Student: The target is the glutaredoxin domain-containing protein from Nitrospinota, possibly one domain of it.
Target sequence: MTINIEILTKKDCCLCDDAKAIVERVLPDYHATLTLTDIESDPVLFESYKKRIPVVRINGEESFVYKTHETTLRKKLDKLV
Starting antibody Fv, HC (VH) and LC (VL): VH: QVQLVQSGAEVKKPGASVKVSCKASGYTLTKRSFHWVRQAPGQGLEYMGWISFKSGGTNYAQKFQGRVTMTRDTSISTVYMEVRRLRSDDTAVYYCATNYGRRDVWGQGTLVTVSS VL: DIVMTQSPSSLSASVGDRVTITCRASQNINKNLHWYQHEPGKAPKLLIYAASKLPGGVTSRFSGSGSGTDFTLTISTLQPEDFATYYCLQGYIMPPTFGGGTKVDIK

Folding the sequences together gives this model.
């Protein structure tokens, strides 16, 4: 089916916006799906991640915390194809 | 060279549960996710969710949240999908799929029939 | 969820015909649109990924185009093995969602 990229994010998060922009730029080049998970939607999730966002996961495995790098992201995705 | 082989057809009564297996043969990279898709008779394809093979993390389509559980056994290269509290409208062919080499690999499908 | 509206729901065509199928997304999905062929009794087969890219082993009779919300699958010269149901799938926002399908039948 697809490579799954998940971003744990919240509103008013500049680094989260940056991560989303990078991932959205990369997605068209891969058979991949993006999931945006709002940590404010669940109190347990918020407490776990409020000081540790954004988190970018590839197929359920954490690949980036705070900053996302496009070249590294492509390199990780290329290994999945 | 990669194949996904699913468990055989099942007949269940309403209220029961069904657990379908999907075994990867050949070499499957542990960094893959496995997806489940179903098709009820006369209907289109319906996406159910996915599981990360390595971490066991899951994400379910909202329609199935609370009734579906996906698990995996890394020692035998197998993923599982369980549907609980079956209803007659859960009658469908259930497919597992993964991404390999920029193309899909699909299981052969498992017919689950729910009837009284 | 993102709704995928596929058109037409069915069509009849002859071998040699050019067939065009459309898919519309309820919101912008960039190029995250995939096309599947599904024959009864077989697993679905990926034909086009990322709106326009062909995976290995797929004949160039199939082509895809579009970006944003409007997408098209074209079969340039229909062959006997192409009589099937075709589905679009958006993979942009979880959960991925299929269109309702287009059944291509022998005229």
């Amino acid at each position: 089916m697809t490579i799954n990229i998940e971003i744990l994010t919240k509103k008013d998060c500049c680094l989260c916006d940056d991560a989303k922009a990078i991932v959205e730029r990369v997605l068209p080049d891969y058979h991949a799906t993006l999931t945006l998970t709002d940590i404010e939607s669940d109190p347990v999730l918020f407490e776990s991640y409020k000081k540790r966002i954004p988190v970018v996961r590839i197929n359920g495995e954490e690949s980036f915390v705070y900053k996302t790098h496009e070249t590294t992201l492509r390199k990780k995705l290329d290994k999945l194809v | 060279q990669v194949q996904l082989v699913q468990s055989g057809a099942e007949v269940k009564k309403p209220g029961a549960s069904v657990k379908v297996s999907c075994k990867a043969s050949g070499y499957t990279l542990t960094k893959r996710s496995f997806h489940w898709v179903r098709q009820a008779p006369g209907q289109g394809l319906e996406y159910m969710g996915w599981i990360s093979f390595k971490s066991g993390g899951t994400n379910y389509a909202q329609k199935f949240q609370g009734r579906v559980t996906m698990t995996r056994d890394t020692s035998i290269s197998t993923v599982y999908m369980e549907v609980r509290r079956l209803r007659s409208d859960d009658t469908a062919v259930y497919y597992c799929a993964t991404n390999y080499g920029r193309r899909d690999v699909w299981g052969q499908g498992t017919l689950v029939t729910v009837s009284s | 969820d993102i709704v995928m509206t596929q058109s037409p729901s069915s069509l009849s065509a002859s071998v040699g015909d050019r067939v065009t199928i459309t898919c519309r997304a309820s919101q912008n999905i960039n190029k995250n649109l995939h096309w599947y062929q599904h024959e009864p009794g077989k697993a679905p087969k990926l034909l086009i990924y990322a709106a326009s890219k062909l995976p290995g082993g797929v004949t160039s009779r199939f082509s895809g185009s579009g970006s944003g919300t409007d997408f098209t699958l074209t079969i340039s010269t229909l062959q006997p093995e192409d009589f099937a149901t075709y589905y679009c799938l958006q993979g942009y926002i979880m959960p991925p969602t299929f269109g309702g399908g287009t059944k291509v039948d022998i005229k």

Tutor: Every effect on binding here is presumably a reasonable guess by a structure prediction model; nothing has been measured.

Student: Counting residues sequentially along each chain, take LC G91A first. G91 pairs backbone to backbone with the target's T33 and makes a further backbone H-bond to it. What does the mutation do?

Tutor: The modelled interaction gets stronger, and the mutant becomes the template. A91 keeps a backbone H-bond to T33, so the contacts alone don't explain the gain. One possibility is that alanine, less flexible than glycine, holds this stretch of the loop steadier.

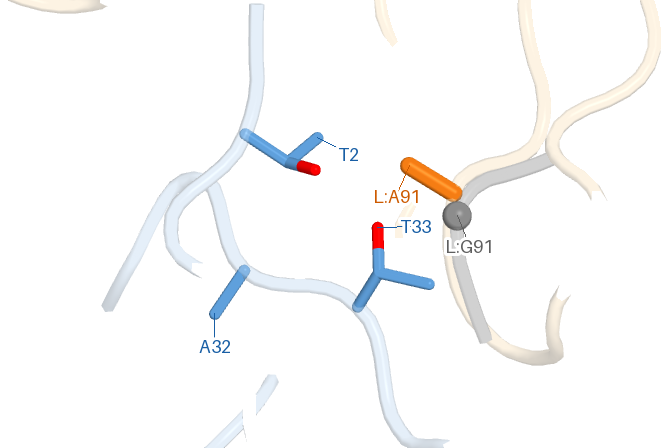
LC G91A, with the old side chain in gray, the new one in orange and target residues T2, A32 and T33 in blue. The close-ups each come from a single predicted structure, whose polar contacts are dashed; the discussion ignores those that don't recur across predictions.

Student: Now three mutations together: HC W50Q, HC S55N and LC N32L. In the template, W50 packs on the target's N4, E6, N59 and G60, S55 makes only slight contact with G60, and N32 sits against L27.

Tutor: The predicted interaction is stronger again, so all three enter the template. Q50 keeps only N4, now with an H-bond. N55 makes a side-chain H-bond to the backbone of G60, and L32 covers L27, A32 and T33. A nonpolar leucine plausibly suits that greasy patch better than asparagine, but the three arrive together and none can claim the credit.

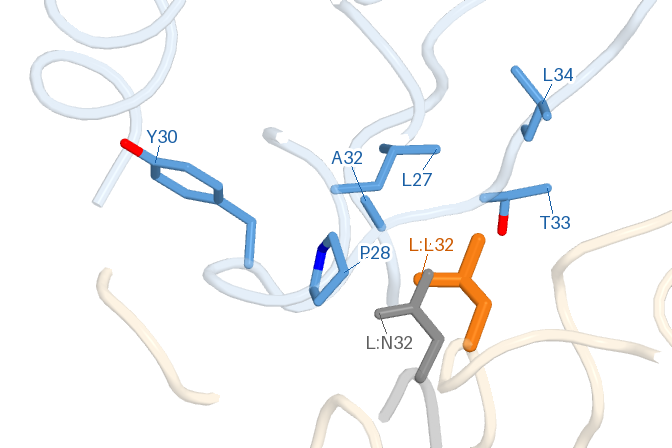
LC N32L beside target residues L27, P28, Y30, A32, T33 and L34.

Student: Next, HC S52N, HC D104E and LC Y92H. The S52 side chain H-bonds to the backbone of N59. D104 H-bonds to the backbone of M1 and packs on M1 and H31. Y92 H-bonds to E24 and packs on E24 and L34.

Tutor: The modelled interaction becomes much weaker, and the template stays put. The model no longer settles on a trustworthy arrangement of the two proteins, so there are no new contacts to interpret, and no way to tell which mutation does the damage.

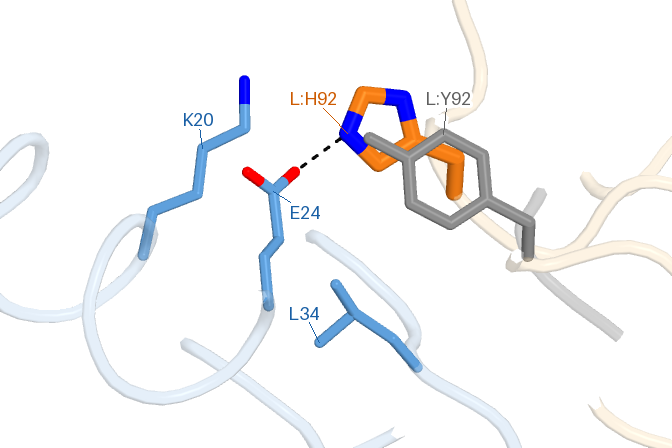
LC Y92H beside target residues K20, E24 and L34.

Student: What about HC R32K alone? R32 lies along L80, near the target's C-terminus, and its side chain H-bonds to the L80 backbone.

Tutor: This mutant is predicted to bind more weakly, so R32 remains. K32 keeps the H-bond but loses the packing on L80. HC A97 and LC L89 both gain contact with M1, yet that doesn't make up for it. Both side chains are positive, so charge isn't the difference; arginine's broader end group probably covers L80 better.

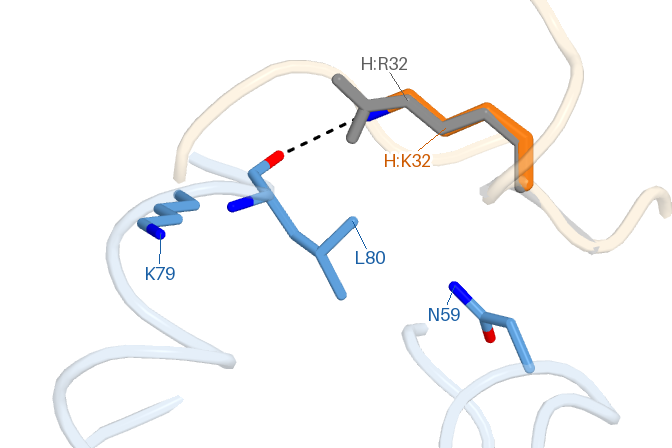
HC R32K beside target residues N59, K79 and L80.

Student: Another triple: HC G101W, LC H34I and LC Y92Q. G101 only grazes L80 and V81. H34 packs on H31 and H-bonds to the backbone of A32, while Y92 holds E24 and L34 as before.

Tutor: Here the computed interaction weakens severely, and the template is unchanged. Once more the complex has no reliable predicted arrangement. Isoleucine's side chain cannot H-bond as H34's does, which may contribute, but the three effects can't be separated.

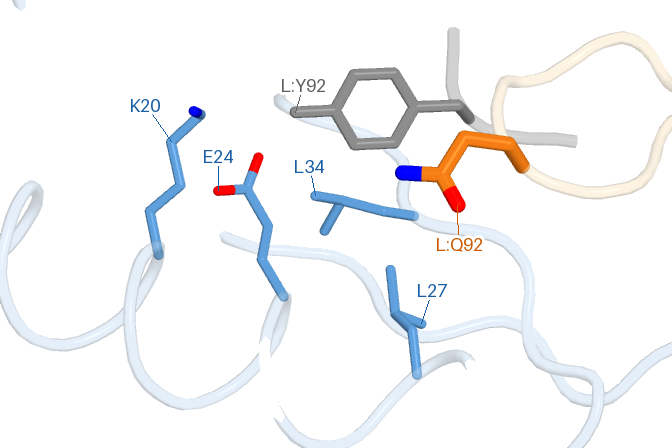
LC Y92Q beside target residues K20, E24, L27 and L34.

Student: HC H35W puts a large aromatic ring near the target's N-terminus. H35 packs on M1 and H-bonds to the backbone of T2.

Tutor: The modelled interaction gets far weaker, so H35 stays. W35 packs on both M1 and T2, but the H-bond to T2 is gone, and elsewhere HC R102 loses V81 and LC L32 loses T33. More ring surface apparently doesn't repay the lost polar contact.

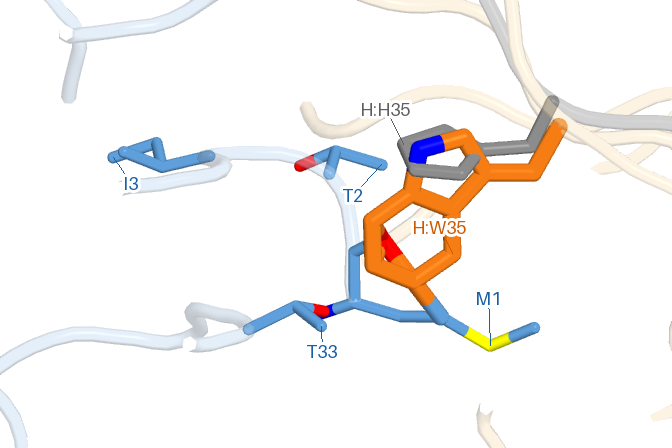
HC H35W beside target residues M1, T2, I3 and T33.

Student: LC A91G reverses the first mutation in the current template. A91 now packs on T33 and pairs backbone to backbone with L34. What follows?

Tutor: The predicted interaction gets weaker, and A91 is kept. G91 still pairs with L34 but no longer packs on T33. Other contacts shift in both directions: LC K31 reaches P28 and LC P96 reaches T33, while HC D104 loses H31, L32 loses T33 and LC Y36 loses M1. Losing alanine's small nonpolar surface, along with added flexibility, would fit both results at this position.

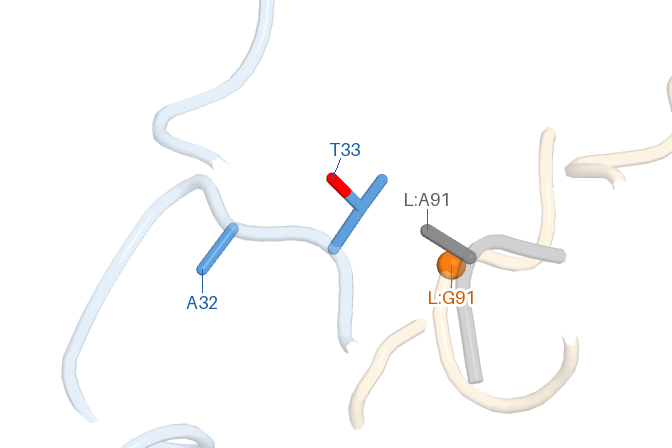
LC A91G beside target residues A32 and T33.

Student: LC A50W also swaps small for large. A50 rests on P28.

Tutor: That mutant's modelled interaction is much weaker, and the template keeps A50. W50 touches L27 as well as P28, and L89 gains M1. However, HC T98 loses its backbone pairing with M1, HC R102 its salt bridge with D78, and HC D104 its contact with H31. The likely problem is size: a tryptophan here may shift the binder and cost contacts elsewhere.

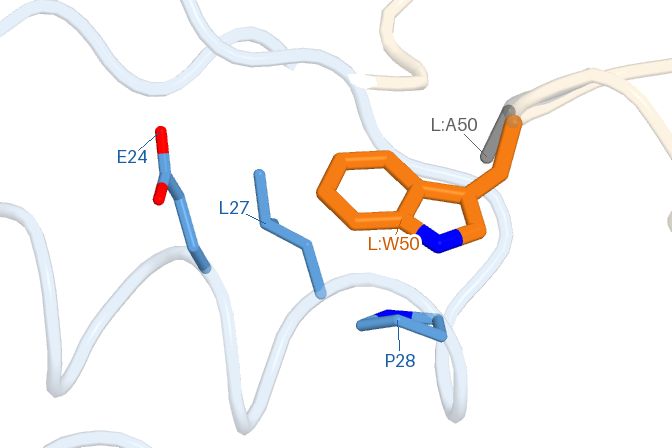
LC A50W, the old binder laid onto the new pose, beside target residues E24, L27 and P28.

Student: HC Q50W comes with LC L89F. Q50 packs on N4 and H-bonds to it; L89 only just reaches M1.

Tutor: Together they make the modelled interaction stronger, and both join the template. W50 again spans N4, E6, N59 and G60, and F89 packs on M1. HC S33 and H35 also gain H-bonds to N4, and H35 packs on T2, though L32 loses T33. Broader aromatic contact is a reasonable explanation, but the pair can't be split. Since position 50 went from W to Q in an earlier improved group, its own preference remains open.

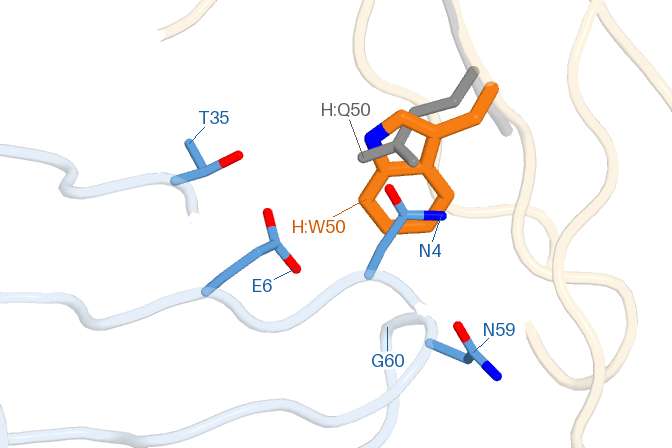
HC Q50W beside target residues N4, E6, T35, N59 and G60.

Student: Consider LC Y49N. Y49 packs on Y30 and H31.

Tutor: The mutant is predicted to be weaker, so Y49 stays. N49 makes more H-bonds, to H31 and to the backbones of P28 and Y30, and LC K53 gains P28. But the packing on Y30 disappears, and HC W50 loses E6. The aromatic surface of tyrosine seems worth more here than asparagine's added polar contacts.

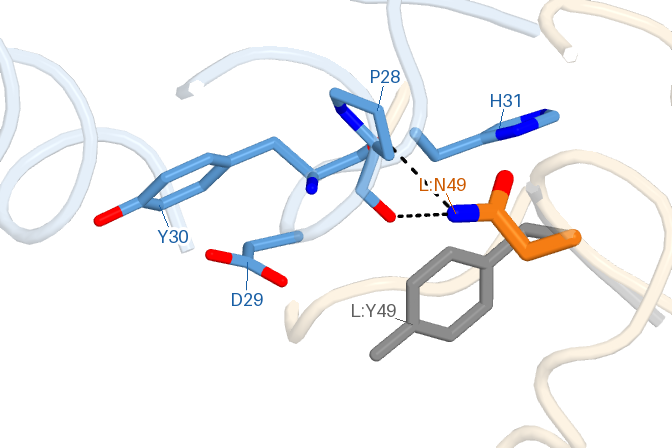
LC Y49N beside target residues P28, D29, Y30 and H31.

Student: LC A91P returns to the residue that packs on T33 and pairs with the L34 backbone. How does proline do?

Tutor: The modelled interaction collapses to much weaker, with no dependable placement of the complex, and A91 is retained. Proline's rigid ring is a poor fit for backbone pairing, which is probably the trouble.

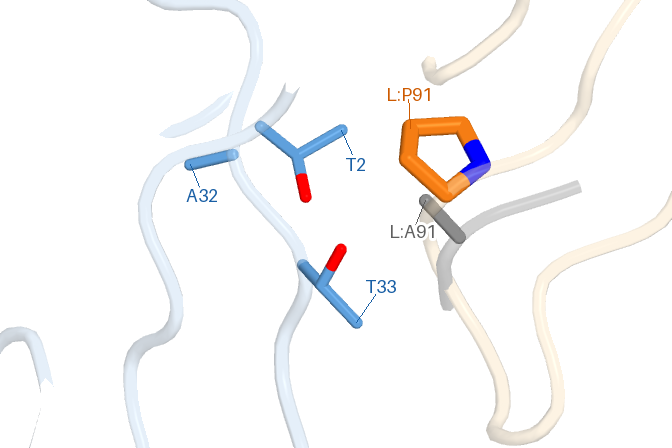
LC A91P beside target residues T2, A32 and T33.

Student: LC L32R places a positive charge where leucine packs on L27.

Tutor: Predicted binding is far weaker, and the template holds. R32 still packs on L27, but H35 loses its H-bond to N4, W50 loses E6, and LC H34 loses its H-bond to the A32 backbone. A charged side chain against nonpolar L27 is a likely mismatch.

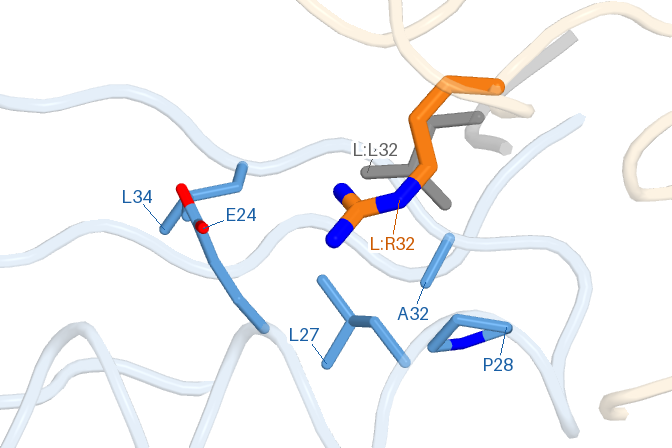
LC L32R beside target residues E24, L27, P28, A32 and L34.

Student: LC M94A trims a long side chain that packs on T35.

Tutor: The modelled interaction gets stronger, and A94 enters the template. Alanine still touches T35. HC N99 gains an H-bond to the M1 backbone and P96 packs on T33, although R102 loses its H-bond to the D29 backbone. A smaller side chain may let the surroundings settle more closely.

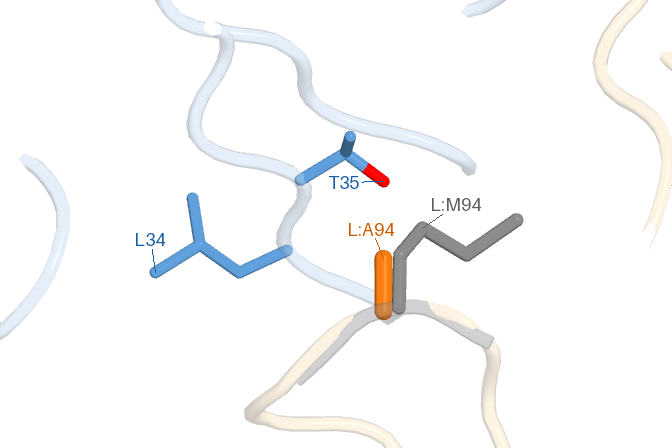
LC M94A beside target residues L34 and T35.

Student: Three LC mutations next: L32F, Y49E and Y92F. L32 packs on L27, Y49 on Y30 and H31, and Y92 on E24 and L34, with an H-bond to E24.

Tutor: As a group they leave the predicted interaction much weaker; none is adopted. F32 reaches E24, L27 and L34, E49 keeps H31 but loses Y30, and F92 keeps L34 but loses E24. Phenylalanine lacks the hydroxyl that tyrosine can use to H-bond with E24, a plausible part of the loss, though no single mutation is isolated.

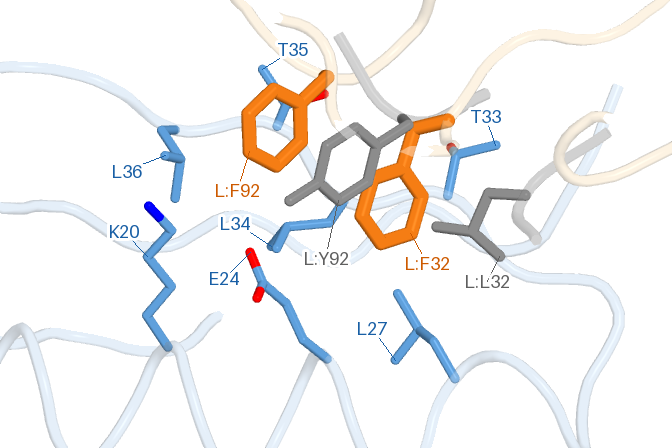
LC Y92F and L32F beside target residues K20, E24, L27, T33, L34, T35 and L36.

Student: Then HC S52D with HC R102E. S52 H-bonds to the N59 backbone, and R102 now barely meets V81.

Tutor: The modelled interaction is essentially unchanged, so the template isn't replaced. D52 H-bonds to N4 and the G60 backbone and packs on N59 and G60, but it lies near E6, another negative charge. E102 has no steady contact. W50 gains T35, while HC K31 loses its salt bridge with E61. Gains and losses may simply cancel.

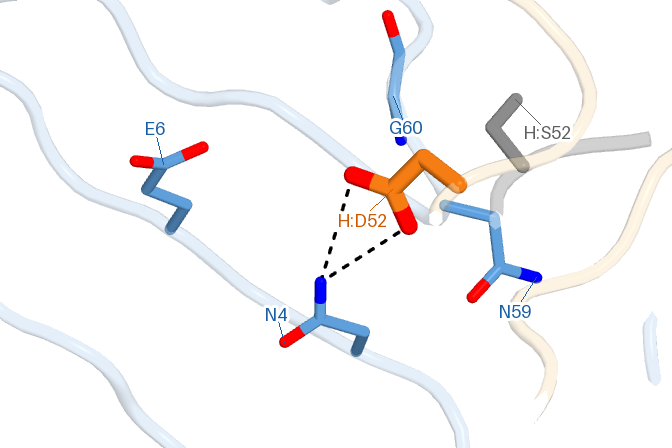
HC S52D beside target residues N4, E6, N59 and G60.

Student: And LC P96W? P96 packs on T33.

Tutor: It weakens the predicted interaction, and P96 stays. W96 reaches N4, T33 and L34 and H-bonds to the L34 backbone, but W50 loses E6, D104 loses its H-bond to M1, and A94 loses T35. The bulky ring probably disturbs its neighbors.

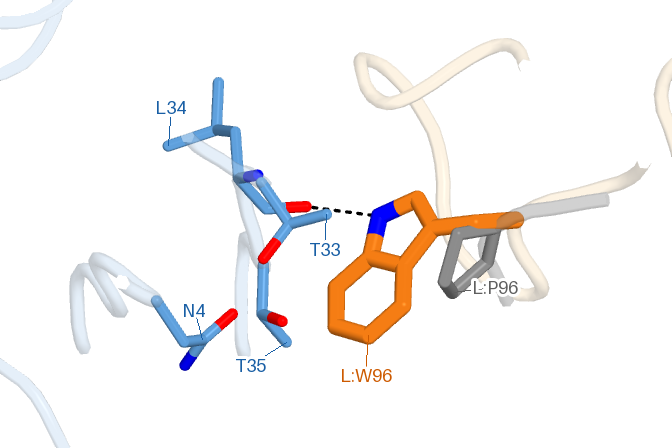
LC P96W beside target residues N4, T33, L34 and T35.

Student: Which design comes out on top?

Tutor: The template carrying M94A, with a modelled interaction far stronger than the start's. It differs by HC S55N and LC N32L, L89F, G91A and M94A; HC W50 is back to its original residue.
Final sequences: VH: QVQLVQSGAEVKKPGASVKVSCKASGYTLTKRSFHWVRQAPGQGLEYMGWISFKNGGTNYAQKFQGRVTMTRDTSISTVYMEVRRLRSDDTAVYYCATNYGRRDVWGQGTLVTVSS VL: DIVMTQSPSSLSASVGDRVTITCRASQNINKLLHWYQHEPGKAPKLLIYAASKLPGGVTSRFSGSGSGTDFTLTISTLQPEDFATYYCFQAYIAPPTFGGGTKVDIK

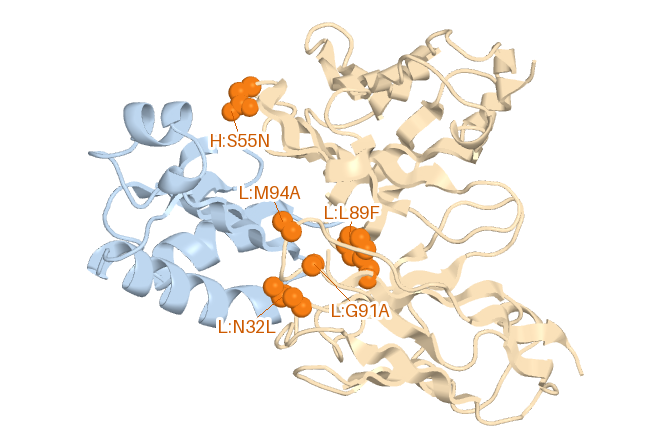
The whole final complex, target pale blue and binder pale orange, with side chains that differ from the start as orange spheres.

Student: So what does this target want from a binder?

Tutor: The predictions favor close, mostly small or nonpolar LC contacts along A32 to T35. At LC 91, alanine beats both glycine and proline. Alanine at 94 and proline at 96 beat the larger side chains tried, and A50 beside P28 should also stay small.

Near L27, LC 32 should avoid arginine; leucine looks suitable, though it arrived in a group. Keep tyrosine at LC 49 for Y30 and H31. Y92, which holds E24, is also worth keeping, but its replacements were only tested in groups.

On HC, favor H35 at the N-terminus and R32 against L80. W50 and LC F89 offer broad contact, with their separate value unresolved. HC 52 and 102 may tolerate change, unless two effects cancelled. Above all, avoid judging a mutation by its own new contacts: several larger side chains touch more of the target, yet the whole interface is predicted to be weaker.